The target was a Rap1a immunity protein domain-containing protein from Sphingomonas, possibly a single domain of it: MRKLLLGIAALGLAAPASAEMTLGQFLVKANALKAKGMMAVFSKDLKPVMAEMKSASAQLKTEGERRKAAGLPMRTCPPKGTTMTSDELLAMLNAIPPAERGISLKDGLVRVMSAKFPCR

The starting design was an 89-residue minibinder: NNSGKIYFDEGGMAFNMEEALRDYILETLKSLKKNNKFDKKTEKSLSAFIDYLEKVKENKLKVDLDKIREYMRKFLKDLKKFLKEKGLQ

Modelled complex:
């Protein structure tokens, strides 16, 4: 009966695994908010989803600035003045296969942006 | 009409989620006003909501979710009553 090393797994469940959303978890919430339209303003998921996107975007900006300062290749090269709607961005993220959505939102954003706006 | 759009620079993405939410709601309300005829009470609360959001945008005020919810509740209450009266025909 000494093969019961399961207690370590139970102690580890609470802390690190729930710190950040995966891309998949983010998309479940974001898609549900989109489906609510303007009623999304009343959802308890609105602030967490907005906070996750804000955090991921800030990380991308910081990493891009660091790469430029270090002379490293940029991960995506959108033409100057490029814009897109939030709907277009969400559609690109939803095109990532569900089986591959264990990555972070930040890494999902890099993936879709590098595919749409590759550097030479 | 760059409101609610995501802008890109050499370092990545630059956008404000609160402003994007504001602009999404504002444009949706304007579309509803343009494409529908509501009763007088619903028109008044709809126009007040639009005017509030335009003020926030034009004066670069901080987006206040509680205020947005307050205006939304009033508009939706009036809209629900209007639709119920129309559906009783």
């Amino acid at each position: 009966m000494r093969k019961l090393l399961l207690g370590i797994a139970a102690l580890g469940l609470a802390a690190p695994a729930s710190a950040e959303m995966t891309l998949g978890q983010f998309l479940v919430k974001a898609n549900a908010l989109k489906a609510k339209g303007m009623m999304a303003v009343f959802s308890k998921d609105l602030k967490p989803v907005m906070a996750e996107m804000k955090s991921a975007s800030a990380q991308l900006k910081t990493e891009g600035e660091r790469r430029k300062a270090a002379g490293l290749p940029m991960r995506t090269c959108p033409p100057k003045g490029t814009t897109m709607t939030s709907d277009e961005l969400l559609a690109m993220l939803n095109a990532i296969p569900p089986a591959e959505r264990g990555i972070s939102l930040k890494d999902g954003l890099v993936r879709v942006m590098s595919a749409k706006f590759p550097c030479r | 009409n760059n409101s609610g759009k995501i802008y890109f620079d050499e370092g990545g993405m630059a956008f404000n989620m609160e402003e994007a939410l504001r602009d999404y709601i504002l444009e949706t309300l304007k579309s509803l006003k343009k494409n529908n005829k509501f009763d007088k009470k619903t028109e008044k609360s709809l126009s007040a909501f639009i005017d509030y959001l335009e003020k926030v945008k034009e004066n670069k005020l901080k987006v206040d979710l509680d205020k947005i919810r307050e205006y939304m509740r009033k508009f939706l209450k009036d809209l629900k009553k209007f639709l119920k009266e129309k559906g009783l025909q």

The site had two main regions. The binder's N-terminal loop ran along target residues Thr82 to Met84 and reached toward target Leu60, Lys61 and Lys68. Its first and third helices covered a largely nonpolar target patch that included Met38, Val41, Phe42, Leu46 and Met50.

All structures and binding outcomes here came from computational prediction, not from measurement. Each step changed binder residues in the working design, the best one found up to that point.

## Step 1: Positions 21, 65 and 69

Leu21Ile/Leu65Arg/Arg69Met altered both helices. Leu21 had touched target Val41, and Leu65 target Leu46 and Lys47. Arg69 had lain against target Val41 and Phe42, hydrogen bonding to the Val41 backbone.

In silico, the changes lowered predicted affinity, and they were dropped. Ile21 moved to target Leu46 and Met50. Met69 kept the packing without the hydrogen bond, while Arg65 bonded to the backbone of target Val41 and Ser43. Relocating the arginine apparently did not compensate, though no single change could be blamed.

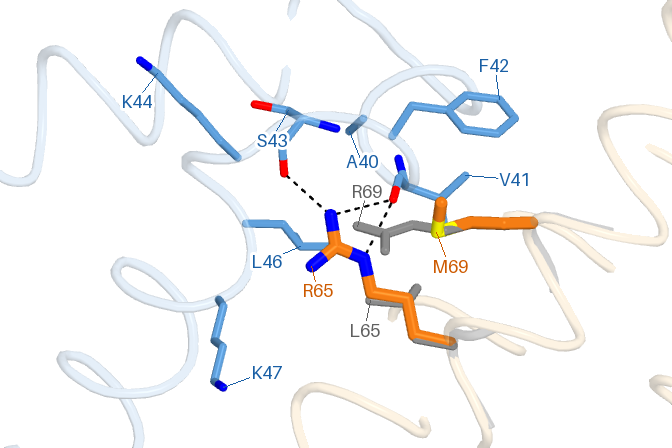
Leu65Arg and Arg69Met near target Val41, Phe42, Ser43 and Leu46, with old side chains gray, new ones orange and target residues blue. Each close-up shows one of several predicted models, with close polar atoms joined by dashes; a bond that most other predictions lack is treated as absent in the text.

## Step 2: Positions 7, 32, 73 and 76

In Tyr7Glu/Leu32Tyr/Arg73His/Leu76Val, the original residues had met target Thr83, Met38 (only faintly), Phe42 and Met39, respectively.

This variant was predicted to bind about as well as the working design and was not kept. Glu7 only grazed the target, Tyr32 settled against target Met38, and His73 and Val76 retained their partners. These positions were probably tolerant, unless gains and losses cancelled.

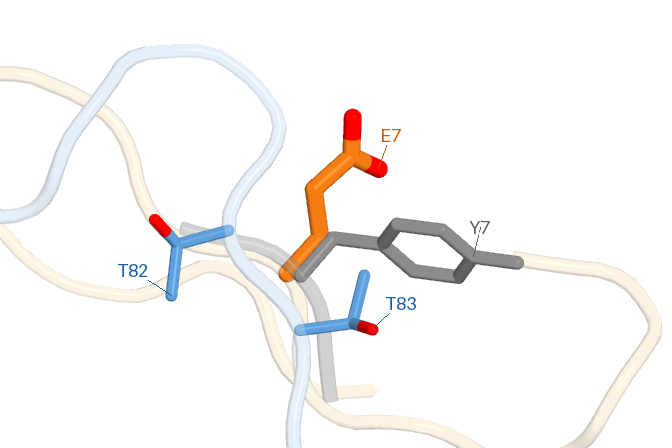
Tyr7Glu beside target Thr82 and Thr83.

## Step 3: Position 14

Ala14Asp changed a loop residue that had no steady contact with the target.

The prediction was that it strengthened binding, so it entered the working design. Asp14 made no steady contact either, but binder Phe8, Phe15 and Leu21 gained target Phe117, Ser86 and Leu46, respectively. The aspartate may have acted indirectly, by favoring a loop shape that seated its neighbors better.

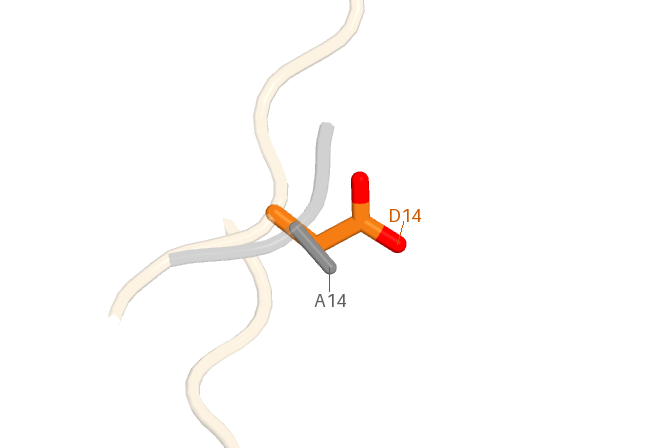
Ala14Asp, with no target residue close enough to be drawn.

## Step 4: Position 25

Ile25Leu exchanged one isomer for another in the first helix, where Ile25 rested on target Met38.

Introduced into the binder, it left computed affinity about the same and was set aside. Leu25 reached target Val41 as well as Met38, but binder Leu21 lost target Val41 and Leu46. The packing seemed to have been redistributed without net gain.

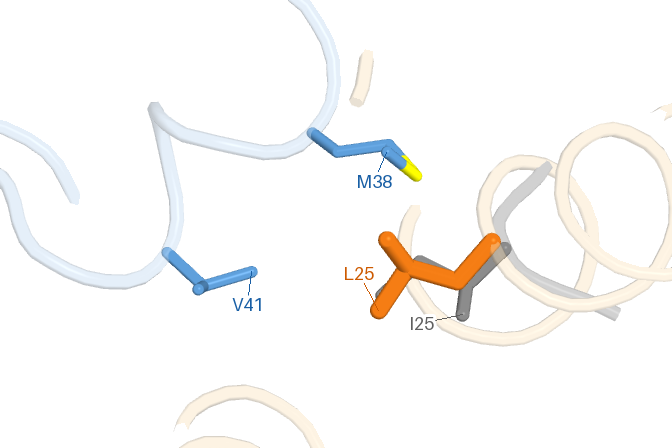
Ile25Leu beside target Met38 and Val41.

## Step 5: Positions 2, 4, 28 and 68

Next came Asn2Leu/Gly4His/Thr28Met/Ile68Phe. Asn2 had brushed target Ser86 and Asp87, and the Gly4 backbone had hydrogen bonded to target Ser86. Thr28 had touched target Met38, and Ile68 had grazed target Val41.

In silico, predicted affinity fell, and the set was discarded. His4 still bonded to target Ser86 and Met28 stayed on target Met38, but Leu2 and Phe68 found no steady partner. The added bulk may have fitted poorly, though the contacts identified no clear cause.

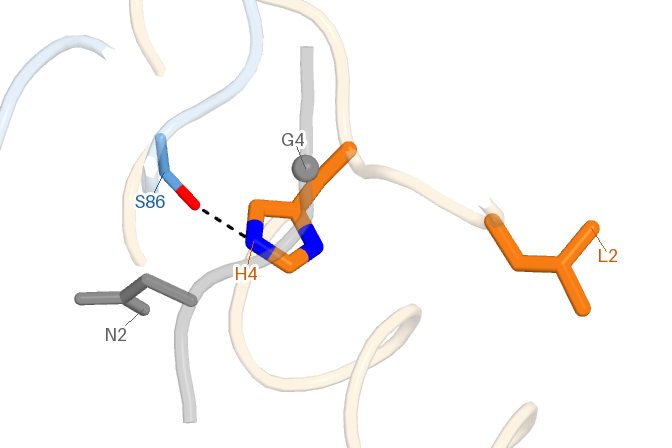
Gly4His and Asn2Leu near target Ser86.

## Step 6: Position 69

Arg69Leu replaced the arginine that packed against target Val41 and Phe42 and bonded to the Val41 backbone, close to the like charge of target Lys47.

The variant was a weaker predicted binder than the working design and was rejected. Leu69 preserved the packing but, like methionine earlier, could not supply the hydrogen bond. That bond probably mattered, since neither removing the repulsion nor a new salt bridge from binder Asp66 to target Lys47 made up the loss.

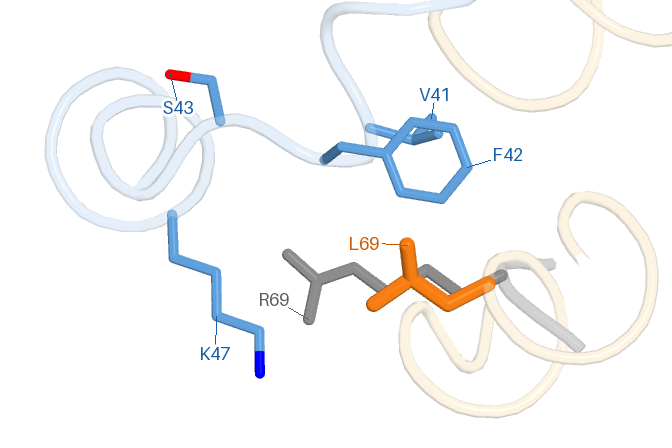
Arg69Leu near target Val41, Phe42, Ser43 and Lys47.

## Step 7: Positions 7, 8, 68 and 72

Tyr7Ile/Phe8Leu/Ile68Val/Met72Glu spanned both regions. Tyr7 had lain on target Thr83, and Phe8 in a pocket lined by target Pro78, Met84, Met113 and Phe117. Ile68 had skimmed target Val41, while Met72 had covered target Met38, Val41 and Phe42.

Binding was expected to weaken sharply, and the working design stood. Leu8 still occupied the pocket, Ile7 and Val68 made only glancing contact, and Glu72 lost target Val41. A carboxylate is costly to bury among nonpolar groups, making Glu72 a plausible but unproven cause.

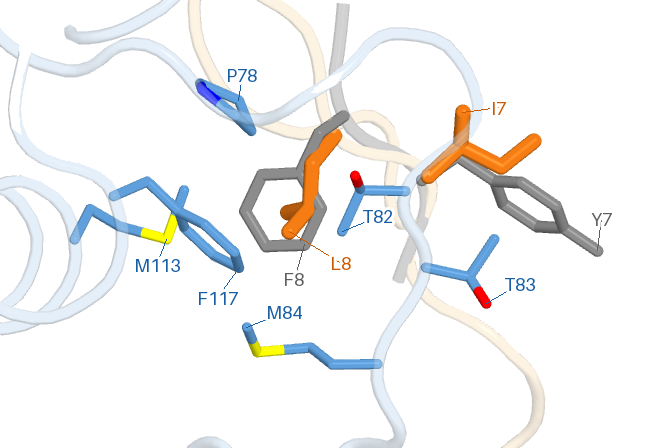
Phe8Leu and Tyr7Ile near target Pro78, Thr83, Met84, Met113 and Phe117.

## Step 8: Position 15

Phe15Val shrank a loop side chain that had rested on target Met53 and Ser86.

With this change, modelled affinity was roughly conserved, and it was not adopted. Val15 only brushed target Met53 and Ser57, suggesting that the ring's packing had contributed little.

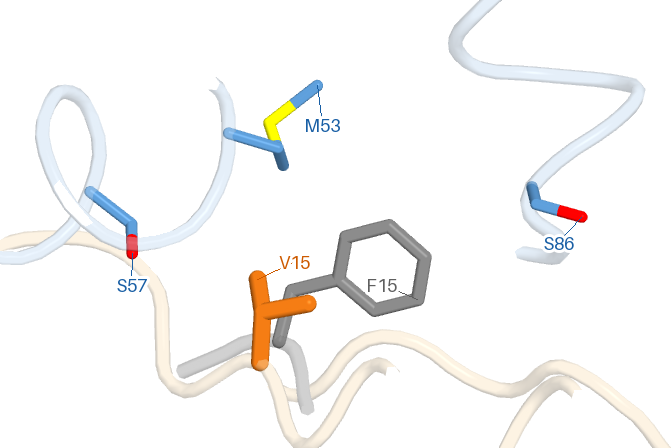
Phe15Val near target Met53, Ser57 and Ser86.

## Step 9: Positions 4, 10 and 18

Before Gly4Val/Glu10Gln/Glu18Thr, Gly4 had bonded to target Ser86, Glu10 had formed a salt bridge with target Lys68, and Glu18 had touched target Met50.

In silico, the combination reduced predicted affinity and was abandoned. Thr18 kept its partner, but neutral Gln10 merely leaned on target Lys68. Val4 took over the backbone bond to target Met84 from binder Ile6. Either the lost charge pair or the altered backbone pairing could have been responsible.

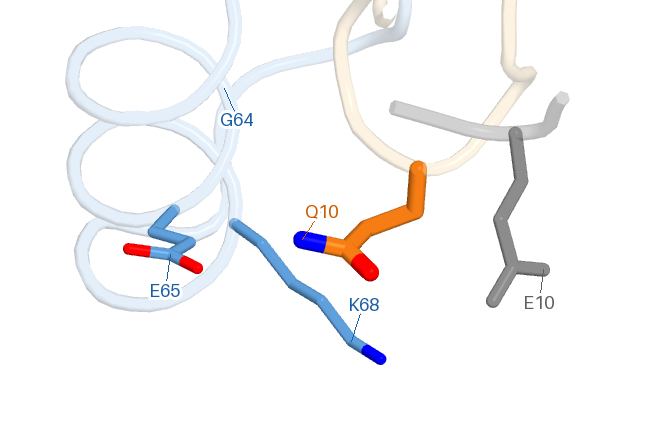
Glu10Gln near target Gly64, Glu65 and Lys68.

## Step 10: Positions 9, 25, 29 and 76

Asp9Glu/Ile25Phe/Leu29Phe/Leu76Phe enlarged each side chain. Asp9 had paired with target Lys61, Ile25 and Leu29 had met target Met38, and Leu76 had met target Met39 and Phe42.

As a variant of the working design, this was predicted to bind far more weakly, and it went no further. Glu9 preserved the salt bridge, and the new rings all converged on target Met38. Binder Phe15, Met17 and Leu21 lost contacts, suggesting that crowding had disturbed the fit.

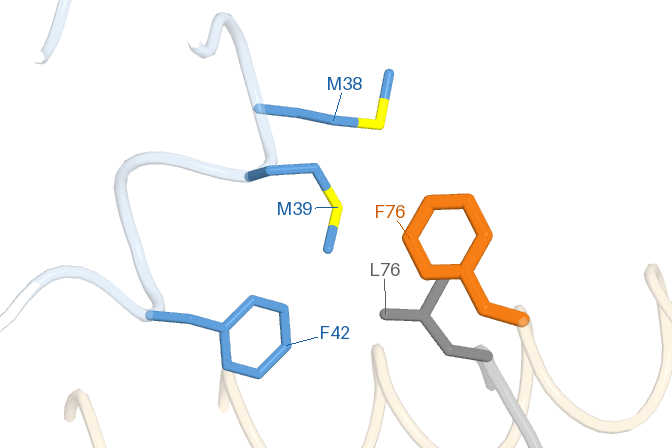
Leu76Phe near target Met38, Met39 and Phe42.

## Step 11: Positions 8, 11, 25 and 80

In Phe8Met/Gly11Lys/Ile25Leu/Lys80Arg, Phe8 had filled the pocket by target Met84, and Gly11 had skimmed the target around Gly64. Ile25 had touched target Met38, and binder Lys80 had lacked a steady partner.

The changes were expected to strengthen binding, and all were carried forward. Met8 occupied the same pocket, Lys11 lay along target Gly64 and Lys68 despite the like charge, Leu25 added target Val41, and Arg80 remained free. Because Ile25Leu alone had made little difference, the loop changes seemed the likelier source.

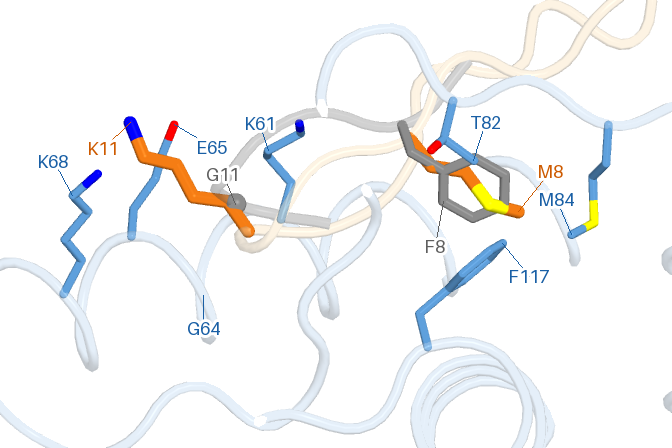
Phe8Met and Gly11Lys near target Gly64, Lys68, Thr82, Met84 and Phe117.

## Step 12: Position 8

Met8Phe restored the original residue where Met8 had contacted target Pro78, Thr82, Met84, Met113 and Phe117.

Reintroduced into the binder, phenylalanine compromised predicted affinity, so methionine stayed. Phe8 kept the backbone bond to target Thr82 but no longer packed against Thr82 or Phe117, and binder Ile6 lost packing on target Met84 and Thr85. This isolated a benefit of Met8 in this background, probably because a flexible chain fitted the pocket better than a rigid ring.

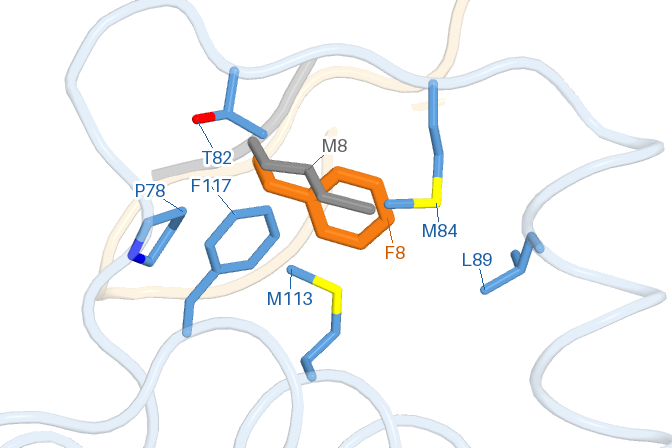
Met8Phe among target Pro78, Thr82, Met84, Leu89, Met113 and Phe117.

## Step 13: Positions 19, 27 and 85

Glu19Ala/Glu27Asn/Glu85Lys replaced helical glutamates that had no steady contact with the target.

In silico, the set raised predicted affinity and joined the working design. The new residues also stayed clear of the target, so direct contacts did not explain the gain. Binder Lys11 and Arg69 were no longer close to the like charges of target Lys68 and Lys47, which may have helped.

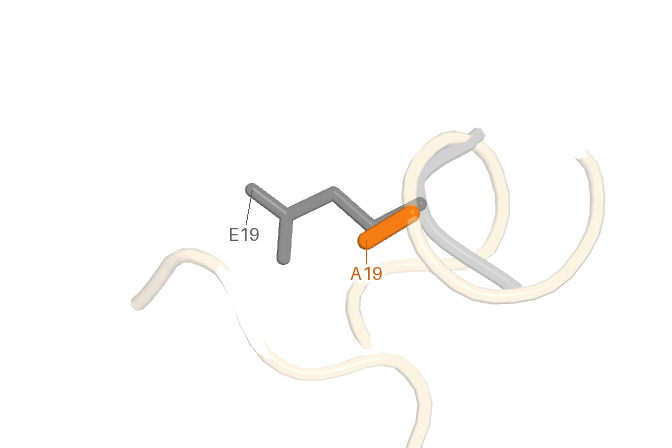
Glu19Ala, with no target residue near enough to be shown.

## Step 14: Positions 10, 24 and 68

Glu10Leu/Tyr24Phe/Ile68Ala followed. Glu10 had paired with target Lys68 and touched target Met74. Tyr24 had packed on target Gly37 and Met38, bonding to the latter's backbone, and Ile68 had met target Val41.

The variant was a much weaker predicted binder and was not retained. Leu10 turned to target Lys80, Phe24 lacked the bonding hydroxyl, and Ala68 fell out of contact. Binder Met8 also lost target Pro78 and Phe117. Removing polar anchors in both regions probably loosened the interface.

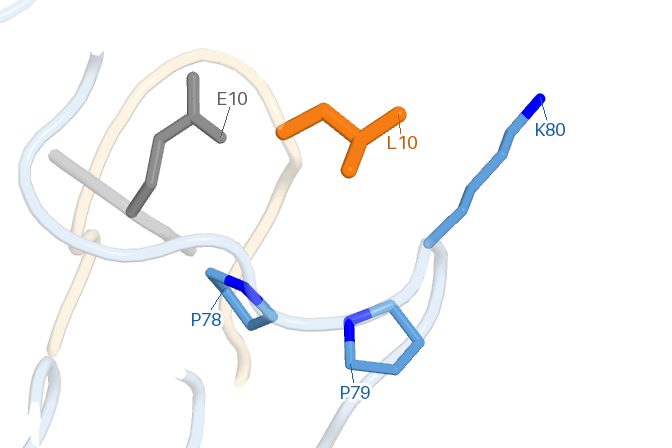
Glu10Leu near target Pro78, Pro79 and Lys80, with the old binder laid onto the new pose.

## Step 15: Positions 10, 13, 24 and 29

Glu10Leu/Met13Asn/Tyr24Phe/Leu29Trp repeated the changes at Glu10 and Tyr24. Met13 had nestled among target Leu60, Leu89, Leu109 and Met113, and Leu29 had touched target Met38.

Binding was predicted to weaken greatly, and the changes were dropped. The binder shifted: Leu10 moved onto target Met113 and Phe117, and Asn13 traded the nonpolar packing for a backbone bond to target Ser57. Phe24 and Trp29 remained on target Met38. The repeated pair was again suspect, although neither change was isolated.

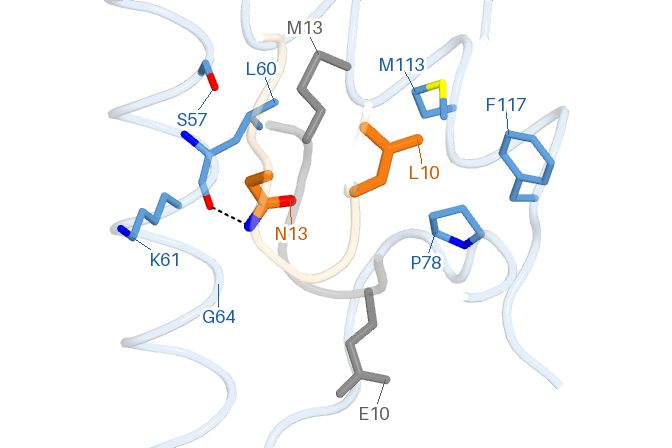
Met13Asn and Glu10Leu near target Ser57, Leu60, Met113 and Phe117.

## Step 16: Position 68

Ile68Val trimmed a methyl group from a side chain resting on target Val41.

Introduced alone, it left computed affinity essentially unchanged, and isoleucine was kept. Val68 maintained the contact, so this change was unlikely to have caused the large loss in step 7.

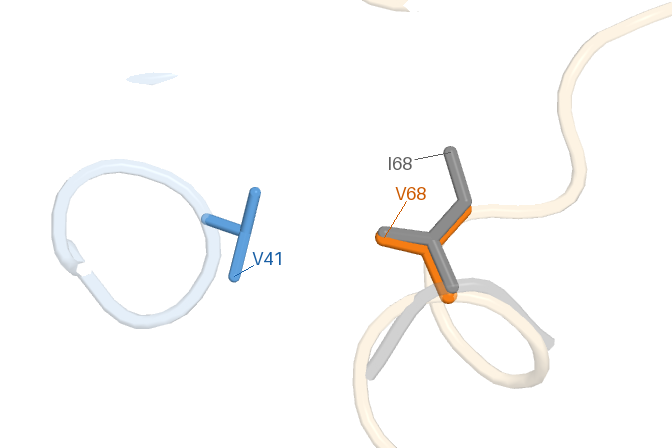
Ile68Val beside target Val41.

## Step 17: Positions 12, 32, 65 and 76

In Gly12Ala/Leu32Ile/Leu65Lys/Leu76His, Gly12 had grazed target Leu60, Lys61 and Met113, and Leu32 had touched target Met38. Leu65 had covered target Val41, Leu46 and Lys47, and Leu76 target Met39 and Phe42.

In silico, predicted affinity fell steeply, and the set was rejected. The complex could not be modelled reliably, leaving no contacts to interpret. Lys65 may have been repelled by target Lys47, or Ala12 may have strained the loop.

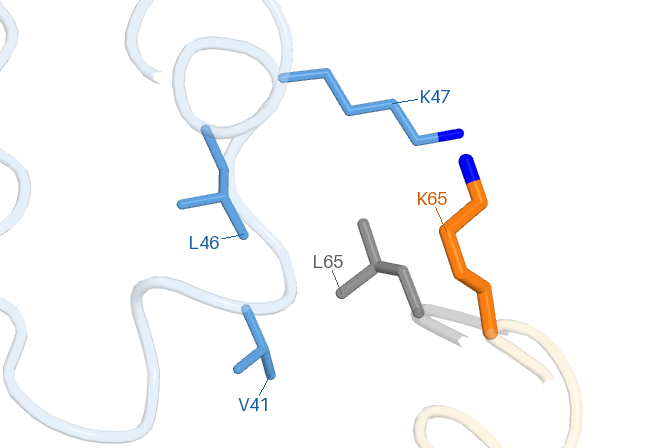
Leu65Lys near target Val41, Leu46 and Lys47, with the variant laid onto the earlier design's pose.

## The resulting design

The best design, from step 13, carried Phe8Met/Gly11Lys/Ala14Asp/Glu19Ala/Ile25Leu/Glu27Asn/Lys80Arg/Glu85Lys: NNSGKIYMDEKGMDFNMEAALRDYLLNTLKSLKKNNKFDKKTEKSLSAFIDYLEKVKENKLKVDLDKIREYMRKFLKDLRKFLKKKGLQ

Its interface was modelled with confidence, and it was predicted to bind far better than the starting design.

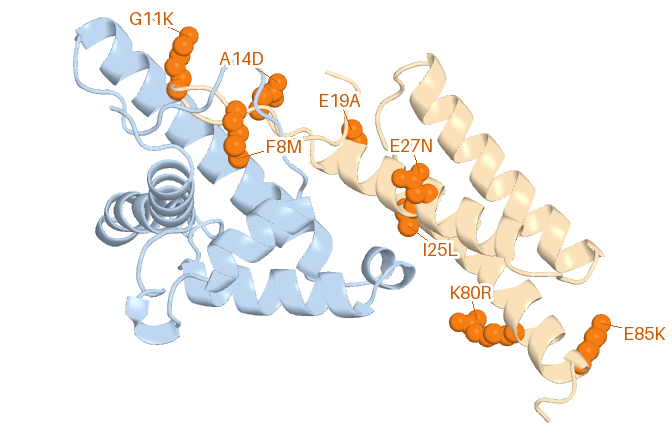
The final complex, with the target pale blue, the binder pale orange and side chains differing from the start as orange spheres.

## What the target favored

In the binder's loop, the predictions favored backbone pairing of Ile6 and Met8 with target Met84 and Thr82, and methionine over phenylalanine in the pocket at position 8. Nonpolar Met13 and acidic Asp9 and Glu10, facing target Lys61 and Lys68, completed this region. Asp14 helped without steady contact, while position 15 tolerated a smaller residue.

In the helices, the predictions favored moderately sized aliphatic side chains at binder positions 25, 29, 65, 68, 72 and 76 over the patch around target Met38, Val41 and Phe42. Arg69 and probably Tyr24 added useful hydrogen bonds to the target backbone.

The changes to avoid, mostly inferred from grouped changes, were crowding target Met38 with several new rings, placing charges at positions 65 or 72, making position 13 polar, and removing the polar groups of Glu10, Tyr24 or Arg69.